# Designing a minibinder against a viral ribonucleoside-diphosphate reductase

Target, ribonucleoside-diphosphate reductase from a viral metagenome (possibly a single domain): MKEEWIGRMGQELALNHLENIEVKIKGKKMKLQRPETLNSFTTKVPTGFGNLYITVTELDSKPFEVFCTIGKSGASIMAKAEVTGRLVSLALRHEVPLEDIIDQLINISGGEPLAWKKTVIKSIPDAVGKVLKEKYLNKEEPNAL

Starting binder: DDDDDAVREFEELMKQMFKIFELVLSRFASDDDDDDAEEAIEYFKKLLKTAYQAFWEDFLKRD

Backbone model:
């Protein structure tokens, strides 16, 4: 069963699933232009797989791109970090609401949970979501208004 | 060990990837195909291949 998913059906199943998603395209299109130079910050976050370095570029004080690298880890873990960052960057570029992106990232389990600030990091995607939430959703306190 | 857990973690990554990409696709207009949507789909296909290849490399190297 598991070998079937990984071996002969893995890539084909994923591509087949993607084809089904394509038929649901709707709404309006918006793709942000990438300025030549952007400010950024990098946050180091502990995870069960090692230290995750999350770099966020900003445009007009909003997140624009996310890049993730992780220290000592295998190819699968490094790819998870890279792919998570690249996919969040794609969503941001197309103006997916940040709250919707974060909702798909936070509280996903994967690996040993580790304390970070006032929360617990449960996975690499969870780390990315919590960094974005901490930086952009909690710091302003404008929601009460 | 080297087996069900690794596969489940990979499946969760795939689910997460598709959920986020569906959000991306929801930003594209109309039933007419458009170059930006095709570009995003091709980019996502490359991300899928990267994730699959990396998983397979680790799975084959498990001791």
């Amino acid at each position: 069963m598991k070998e079937e998913w990984i071996g002969r059906m893995g890539q084909e199943l994923a591509l087949n699933h993607l084809e089904n998603i394509e038929v649901k395209i709707k709404g309006k299109k918006m793709k942000l232009q990438r300025p030549e130079t952007l400010n950024s910050f990098t946050t180091k976050v502990p995870t069960g797989f090692g230290n995750l370095y999350i770099t966020v570029t900003e445009l007009d004080s909003k997140p624009f791109e996310v890049f993730c690298t992780i220290g000592k880890s295998g190819a699968s873990i490094m790819a998870k970090a890279e792919v998570t960052g690249r996919l969040v960057s794609l969503a941001l570029r197309h103006e997916v609401p940040l709250e919707d992106i974060i909702d798909q990232l936070i509280n996903i389990s994967g690996g040993e949970p580790l304390a970070w600030k006032k929360t617990v990091i449960k996975s690499i995607p969870d780390a990315v979501g919590k960094v974005l939430k901490e930086k952009y959703l909690n710091k302003e306190e404008p929601n009460a208004l | 060990d080297d087996d069900d857990d690794a596969v489940r973690e990979f499946e969760e990554l795939m689910k997460q990837m598709f959920k986020i990409f569906e959000l991306v696709l929801s930003r594209f207009a109309s039933d007419d195909d458009d170059d930006d949507a095709e570009e995003a789909i091709e980019y996502f296909k490359k991300l899928l291949k990267t994730a699959y290849q990396a998983f397979w490399e680790d799975f084959l190297k498990r001791d």

All structures and binding effects here are model predictions, and experiments might show something different.

## The binder's two helices

What happens when the binder's glutamine 16 goes to histidine, methionine 17 to leucine and valine 24 to glutamine?

Result: The design scores far below the start, which remains the working design. Binder Gln16 originally meets target Ile108 and Pro125, Met17 meets target Val83 and Leu87, and Val24 meets target Leu90, Ala91 and His94. A polar amide may suit that last, mostly oily patch poorly, but the model cannot place the mutant reliably.

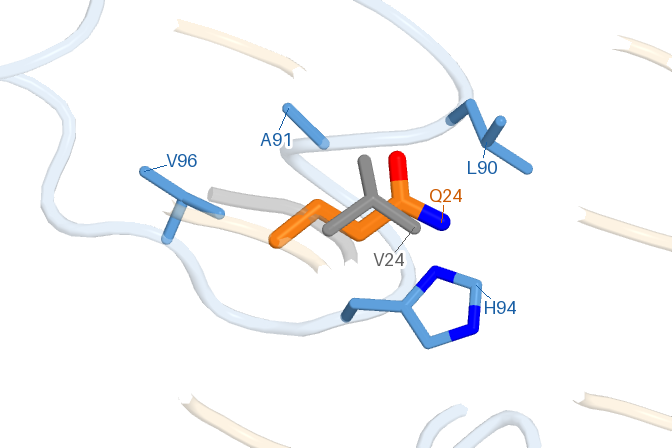
Valine 24 to glutamine near target Leu90, Ala91 and His94, with the old side chain gray, the new one orange and target residues blue. Here and below, any dashes link polar atoms that lie close in one sampled model; the text counts only contacts that most of the models share.

How do glutamate 9 to phenylalanine, isoleucine 41 to methionine and lysine 45 to arginine fare?

Result: They are predicted to weaken binding. Binder Glu9 only grazes target Gly111, while Ile41 and Lys45 both lean on target Leu18. With the mutant's position uncertain, the contacts offer no explanation.

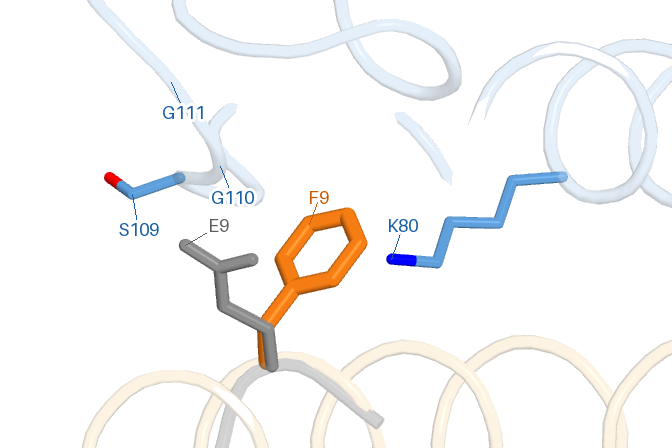
Glutamate 9 to phenylalanine near target Gly110 and Gly111.

What about phenylalanine 10 to methionine, leucine 25 to valine and tyrosine 43 to tryptophan?

Result: This design ranks much lower and lacks a dependable pose. Binder Phe10 has no lasting target contact, Leu25 touches target Ile25, and Tyr43 lies against target Arg86 and Leu90. Tryptophan may crowd that surface, and valine favors helices less than leucine does.

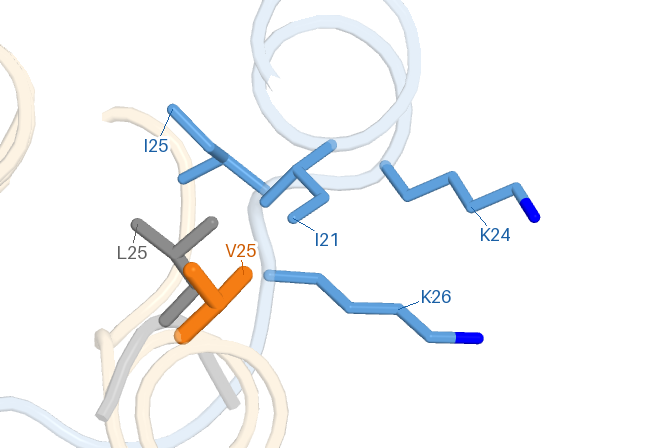
Leucine 25 to valine near target Ile21 and Ile25.

Next, what follows from phenylalanine 18 to lysine, leucine 23 to arginine and alanine 54 to methionine?

Result: They are expected to hurt badly, and no clear pose emerges. Binder Phe18 covers target Leu18 and Ile21, Leu23 meets target Val96 and Asp100, and Ala54 meets target Ala75. Arginine could in principle pair with that aspartate, but the new charges may cost hydrophobic packing.

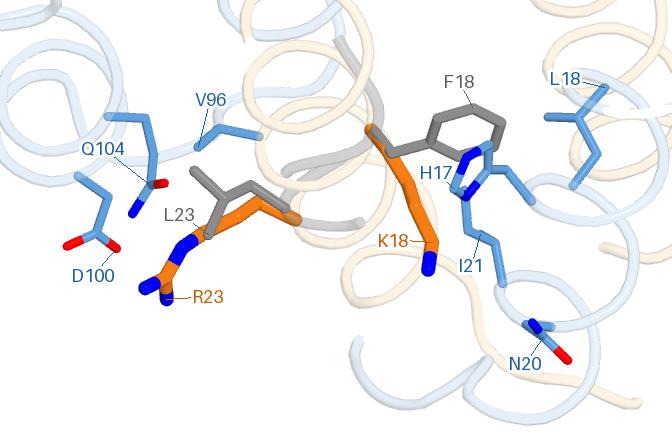
Leucine 23 to arginine and phenylalanine 18 to lysine near target Leu18, Ile21, Val96 and Asp100.

## The connecting loop and its flanking helices

What is the effect of leucine 13 to alanine, alanine 29 to isoleucine and glutamate 57 to tyrosine?

Result: The prediction is much weaker binding, with the placement unresolved. Binder Leu13 rests on target Lys80, Ala29 forms a backbone hydrogen bond with target Gly27, and Glu57 brushes target Ala75. Alanine at 13 probably offers too little surface, and a branched residue may strain the loop.

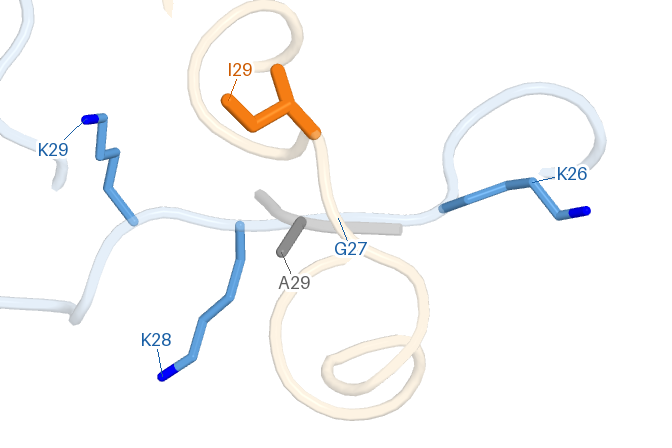
Alanine 29 to isoleucine near target Gly27 and Lys28.

How does a design with leucine 23 to phenylalanine, serine 26 to threonine and tyrosine 52 to leucine compare?

Result: It scores far below the working design, without settling on the target. Binder Ser26 skims target Lys26 and Gly27, and Tyr52 lies on target Gly10. The site beside target Val96 may prefer leucine's shape to a ring, although no mutation is isolated.

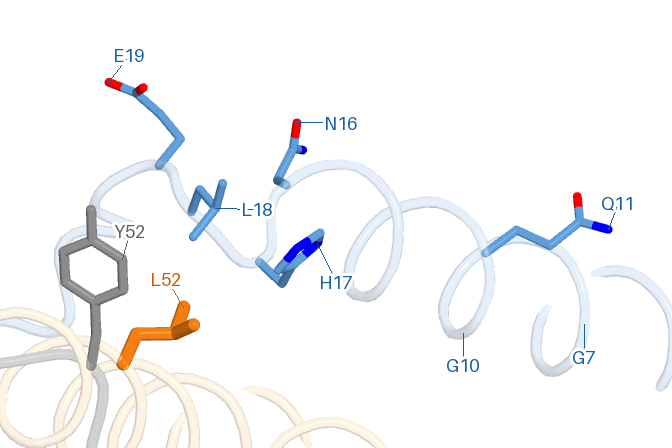
Tyrosine 52 to leucine near target Gly10 and Gln11.

What do methionine 17 to arginine, leucine 25 to valine and arginine 27 to asparagine do?

Result: They are predicted to weaken binding greatly, leaving the pose uncertain. Binder Arg27 hydrogen-bonds to the backbone of target His94 and Glu95 and lies along target Val96, a reach asparagine probably lacks. Position 17 also brings a charge to the nonpolar target Val83 and Leu87.

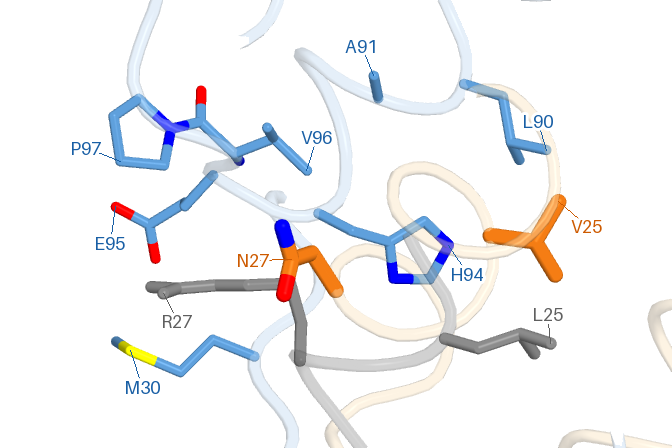
Arginine 27 to asparagine and leucine 25 to valine, laid onto the earlier pose, with target His94, Glu95 and Val96.

What comes of isoleucine 41 to histidine, leucine 47 to histidine and aspartate 58 to valine?

Result: The design ranks far lower and cannot be placed with confidence. Histidine may be too polar for binder Leu47's place against target Val83, Arg86 and Leu87. Valine's side chain cannot reproduce binder Asp58's hydrogen bonds to the backbone of target Ala75 and Ser76.

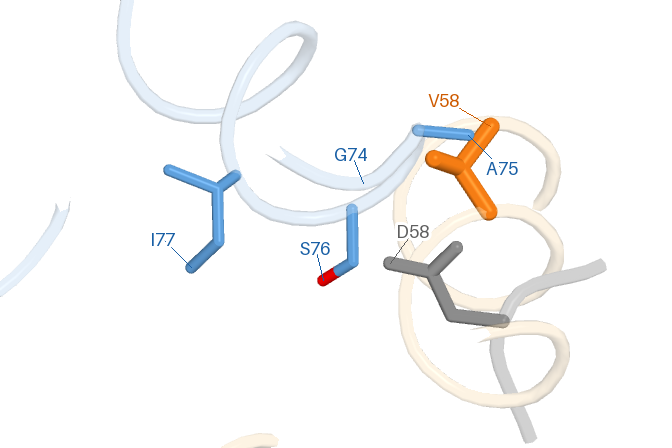
Aspartate 58 to valine, laid onto the earlier pose, near target Ala75 and Ser76.

And lysine 19 to leucine, arginine 27 to leucine and tyrosine 52 to arginine?

Result: The set is expected to hurt substantially, and its pose is unreliable. Binder Lys19 originally lies against the polar target Gln104. Leucine at 27 has no side-chain donor for the target backbone, a plausible contributor to the loss.

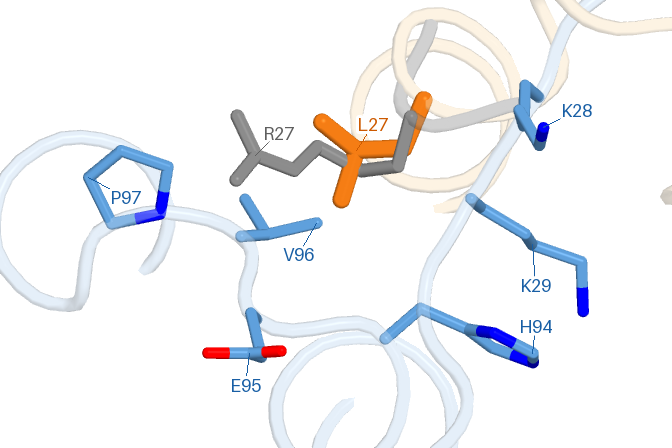
Arginine 27 to leucine near target His94, Glu95 and Val96.

Where do phenylalanine 10 to leucine, leucine 13 to lysine and alanine 29 to valine leave the design?

Result: It scores far below the working design, with no trustworthy pose. Lysine at 13 may be repelled by target Lys80, and valine again puts a branched residue in the loop beside target Gly27.

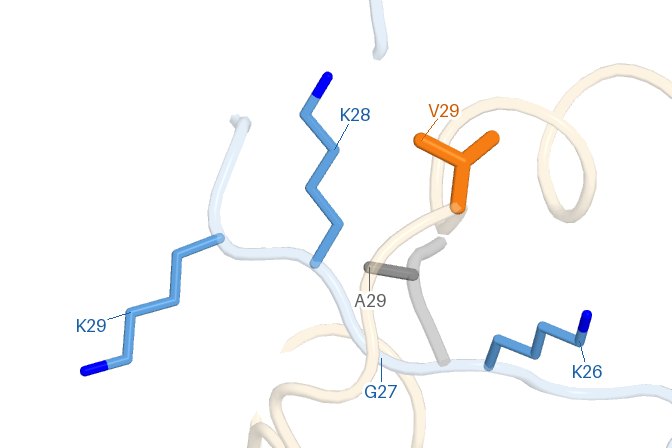
Alanine 29 to valine near target Gly27 and Lys28.

## Around the target's Lys80 to His94 helix

What happens with leucine 25 to lysine, phenylalanine 44 to glycine and phenylalanine 55 to methionine?

Result: Predicted binding weakens sharply, and the placement is unclear. Binder Phe55 hardly reaches target Ser76, but Phe44 sits against target Leu18 and Leu87. Glycine removes that ring and may also loosen the binder's helix.

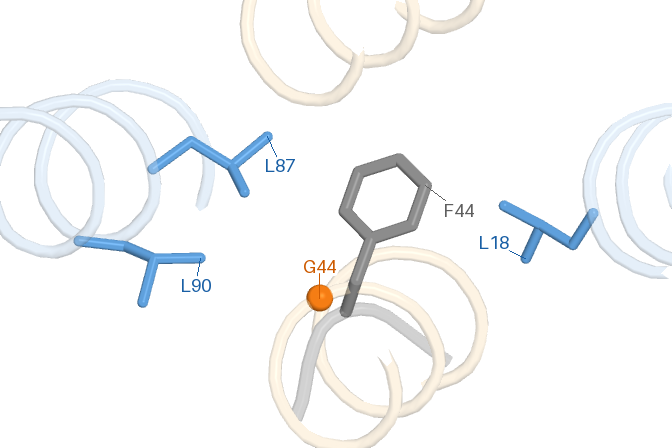
Phenylalanine 44 to glycine near target Leu18, Leu87 and Leu90.

How do arginine 27 to glutamine, phenylalanine 28 to glutamine and tyrosine 52 to tryptophan perform?

Result: The design ranks lower, and its pose is in doubt. Binder Arg27 and Phe28 both contact target His94. Every design replacing Arg27 has lost ground, suggesting that its length and hydrogen bonds matter, though other mutations always come along.

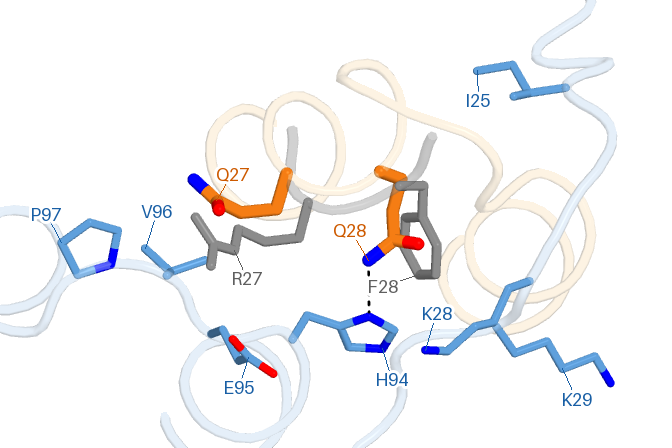
Arginine 27 to glutamine and phenylalanine 28 to glutamine near target His94 and Glu95.

What results from leucine 13 to tyrosine, lysine 19 to arginine and threonine 50 to isoleucine?

Result: They are predicted to strengthen binding greatly, and all three enter the working design. Binder Tyr13 keeps leucine's contact with target Lys80, reaches target Pro125, and hydrogen-bonds to the target's Thr84 side chain and the backbone of Lys80 and Thr84. Binder Arg19 stays on target Gln104, and Ile50 gives target Val83 a more hydrophobic partner, while Met17 loses touch with that valine. Tyrosine adds the most visible interactions, but the gain belongs to the set.

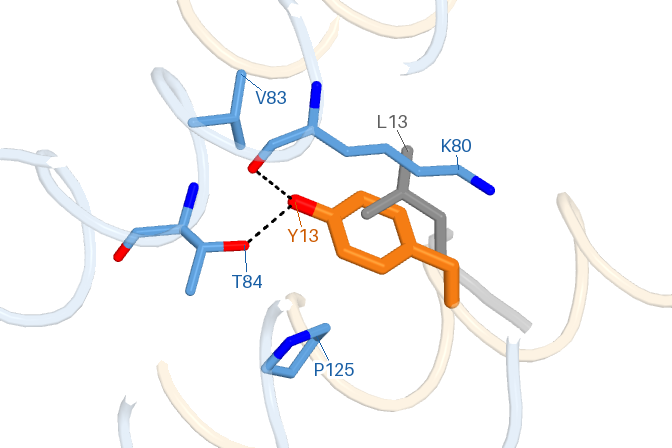
Leucine 13 to tyrosine near target Lys80, Thr84 and Pro125.

On that background, what do glutamine 16 to valine, aspartate 34 to histidine and leucine 48 to methionine do?

Result: This design scores above the last and becomes the working design. Binder Val16 keeps the contact with target Ile108, plausibly a better nonpolar match. The pose shifts, His34 gives up aspartate's hydrogen bond to the target's Gly27 backbone, and Met48 grazes target Val83 instead of Leu18. Which mutation helps is unresolved.

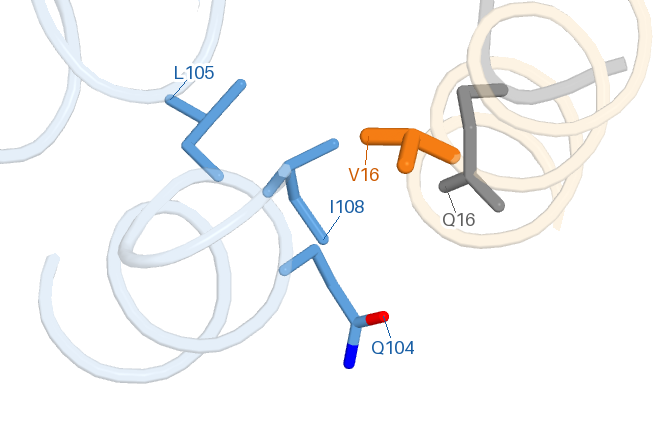
Glutamine 16 to valine near target Gln104, Leu105 and Ile108.

## Across the helical face and its edges

What about phenylalanine 44 to tyrosine, tyrosine 52 to phenylalanine and phenylalanine 55 to valine?

Result: They are expected to hurt. In a shifted pose, binder Tyr44 still meets target Leu87, Phe52 gains target Ile6, Met9, Gly10 and Leu13, and Val55 rests on target Ser76. These added contacts do not explain the decline, though a hydroxyl near target Leu87 may be unwelcome.

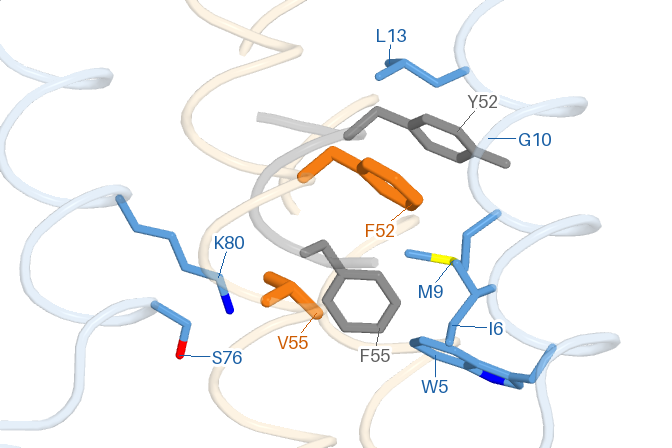
Tyrosine 52 to phenylalanine and phenylalanine 55 to valine near target Ile6, Met9, Gly10, Leu13 and Ser76.

How do arginine 19 to glutamine, phenylalanine 28 to valine and lysine 45 to alanine compare?

Result: The design ranks about level and is not carried forward. Binder Gln19 touches target Gln104 without the hydrogen bond arginine makes in the working design. Val28 still meets target His94, Ala45 brushes target Leu18, and Arg27 loses its packing against target His94 as the pose moves. These positions appear fairly tolerant.

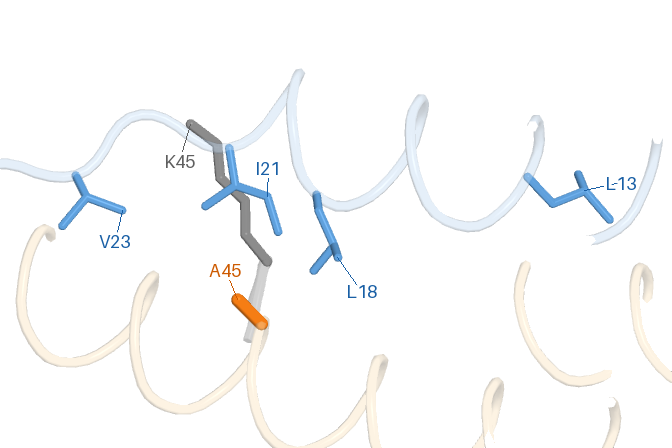
Lysine 45 to alanine near target Leu18 and Ile21.

What follows isoleucine 20 to leucine, lysine 49 to glutamate and aspartate 58 to arginine?

Result: The mutations are predicted to weaken binding. The pose shifts, and binder Leu20 keeps target Leu87 but trades Gln104 and Leu105 for Val88 and Ile101. Binder Glu49 loses a faint contact with target Leu18. Arg58 forfeits the backbone hydrogen bonds at target Ala75 and Ser76, a likely cost because arginine cannot replace aspartate as an acceptor.

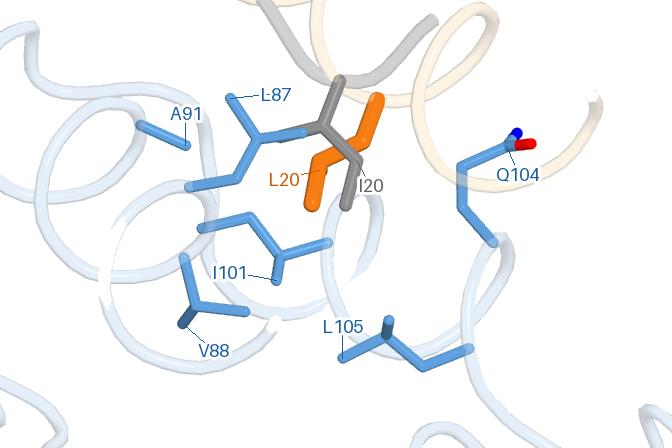
Isoleucine 20 to leucine near target Leu87, Val88, Ile101 and Leu105.

What is the effect of leucine 23 to tyrosine, lysine 46 to valine and alanine 51 to tyrosine?

Result: The design scores below the working design. Binder Tyr23 adds target Gln104 to its contacts, Tyr51 presses on target Ala79 and Lys80, and Val46 loses target Val23. The rings may displace the binder: Tyr13 loses its hydrogen bond to the target's Lys80 backbone, and Phe21 leaves target Leu87.

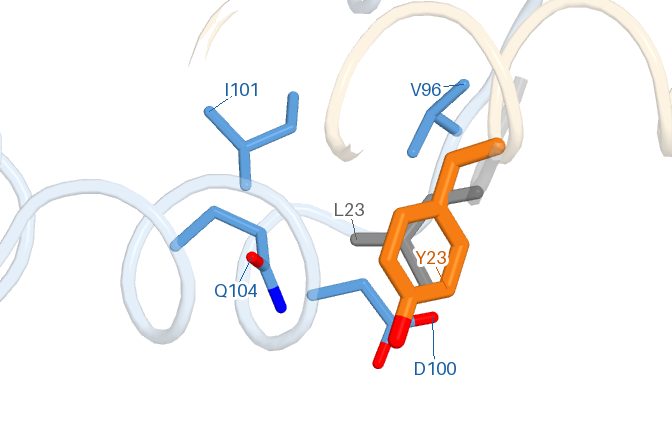
Leucine 23 to tyrosine near target Val96, Asp100 and Gln104.

How do tyrosine 13 to phenylalanine, phenylalanine 18 to tyrosine and leucine 25 to tyrosine fare?

Result: Predicted binding is essentially unchanged, so the working design stays. Binder Phe13 loses the hydrogen bonds but lies against target Lys80, Val83 and Pro125. With the pose shifted, Tyr18 reaches target Leu13, and Tyr25 reaches target Ile21 and Ile25. Either the ring at 13 matters more than its hydroxyl, or the new contacts compensate.

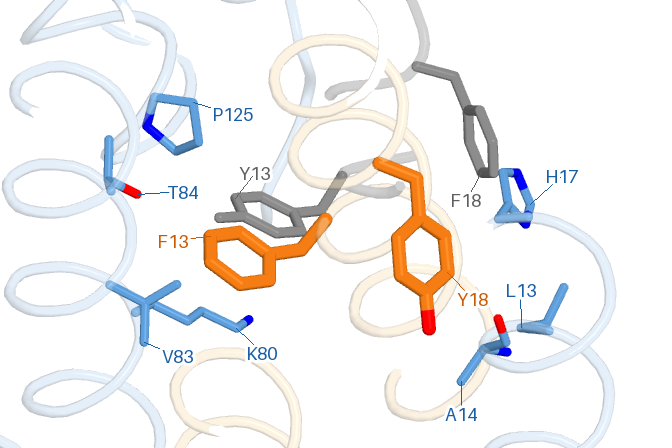
Tyrosine 13 to phenylalanine and phenylalanine 18 to tyrosine near target Leu13, Lys80, Thr84 and Pro125.

## The whole interface

The best design carries Tyr13, Val16, Arg19, His34, Met48 and Ile50, ranks far higher than the start, and has a confidently predicted interface.

Final binder: DDDDDAVREFEEYMKVMFRIFELVLSRFASDDDHDDAEEAIEYFKKLMKIAYQAFWEDFLKRD

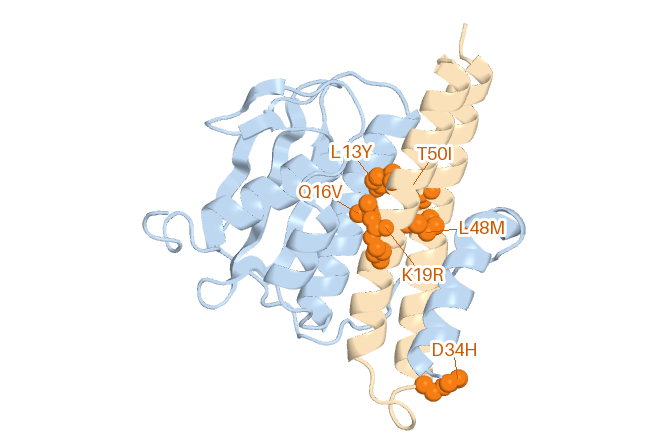
The final complex, with the target pale blue, the binder pale orange and side chains that differ from the start as orange spheres.

Because mutations always come in groups, each positional preference is an inference. The predictions favor a hydrophobic core of binder Met17, Ile20, Phe21, Val24, Phe44, Leu47 and Ile50 over the target helix bearing Val83, Leu87 and Leu90. Beside it, they favor an aromatic ring at binder 13 against target Lys80 and Pro125, valine at 16 against target Ile108, and leucine at 23 against target Val96.

At the edges, they favor binder Arg27 and Asp58, which hydrogen-bond to the target backbone at His94 and Glu95, and at Ala75 and Ser76, respectively. Binder 19 appears to accept arginine or glutamine against target Gln104.

They disfavor designs that put polar groups or glycine in the core, add rings at 23 or 51, or replace Arg27 or Asp58. Extra contacts alone do not ensure stronger predicted binding.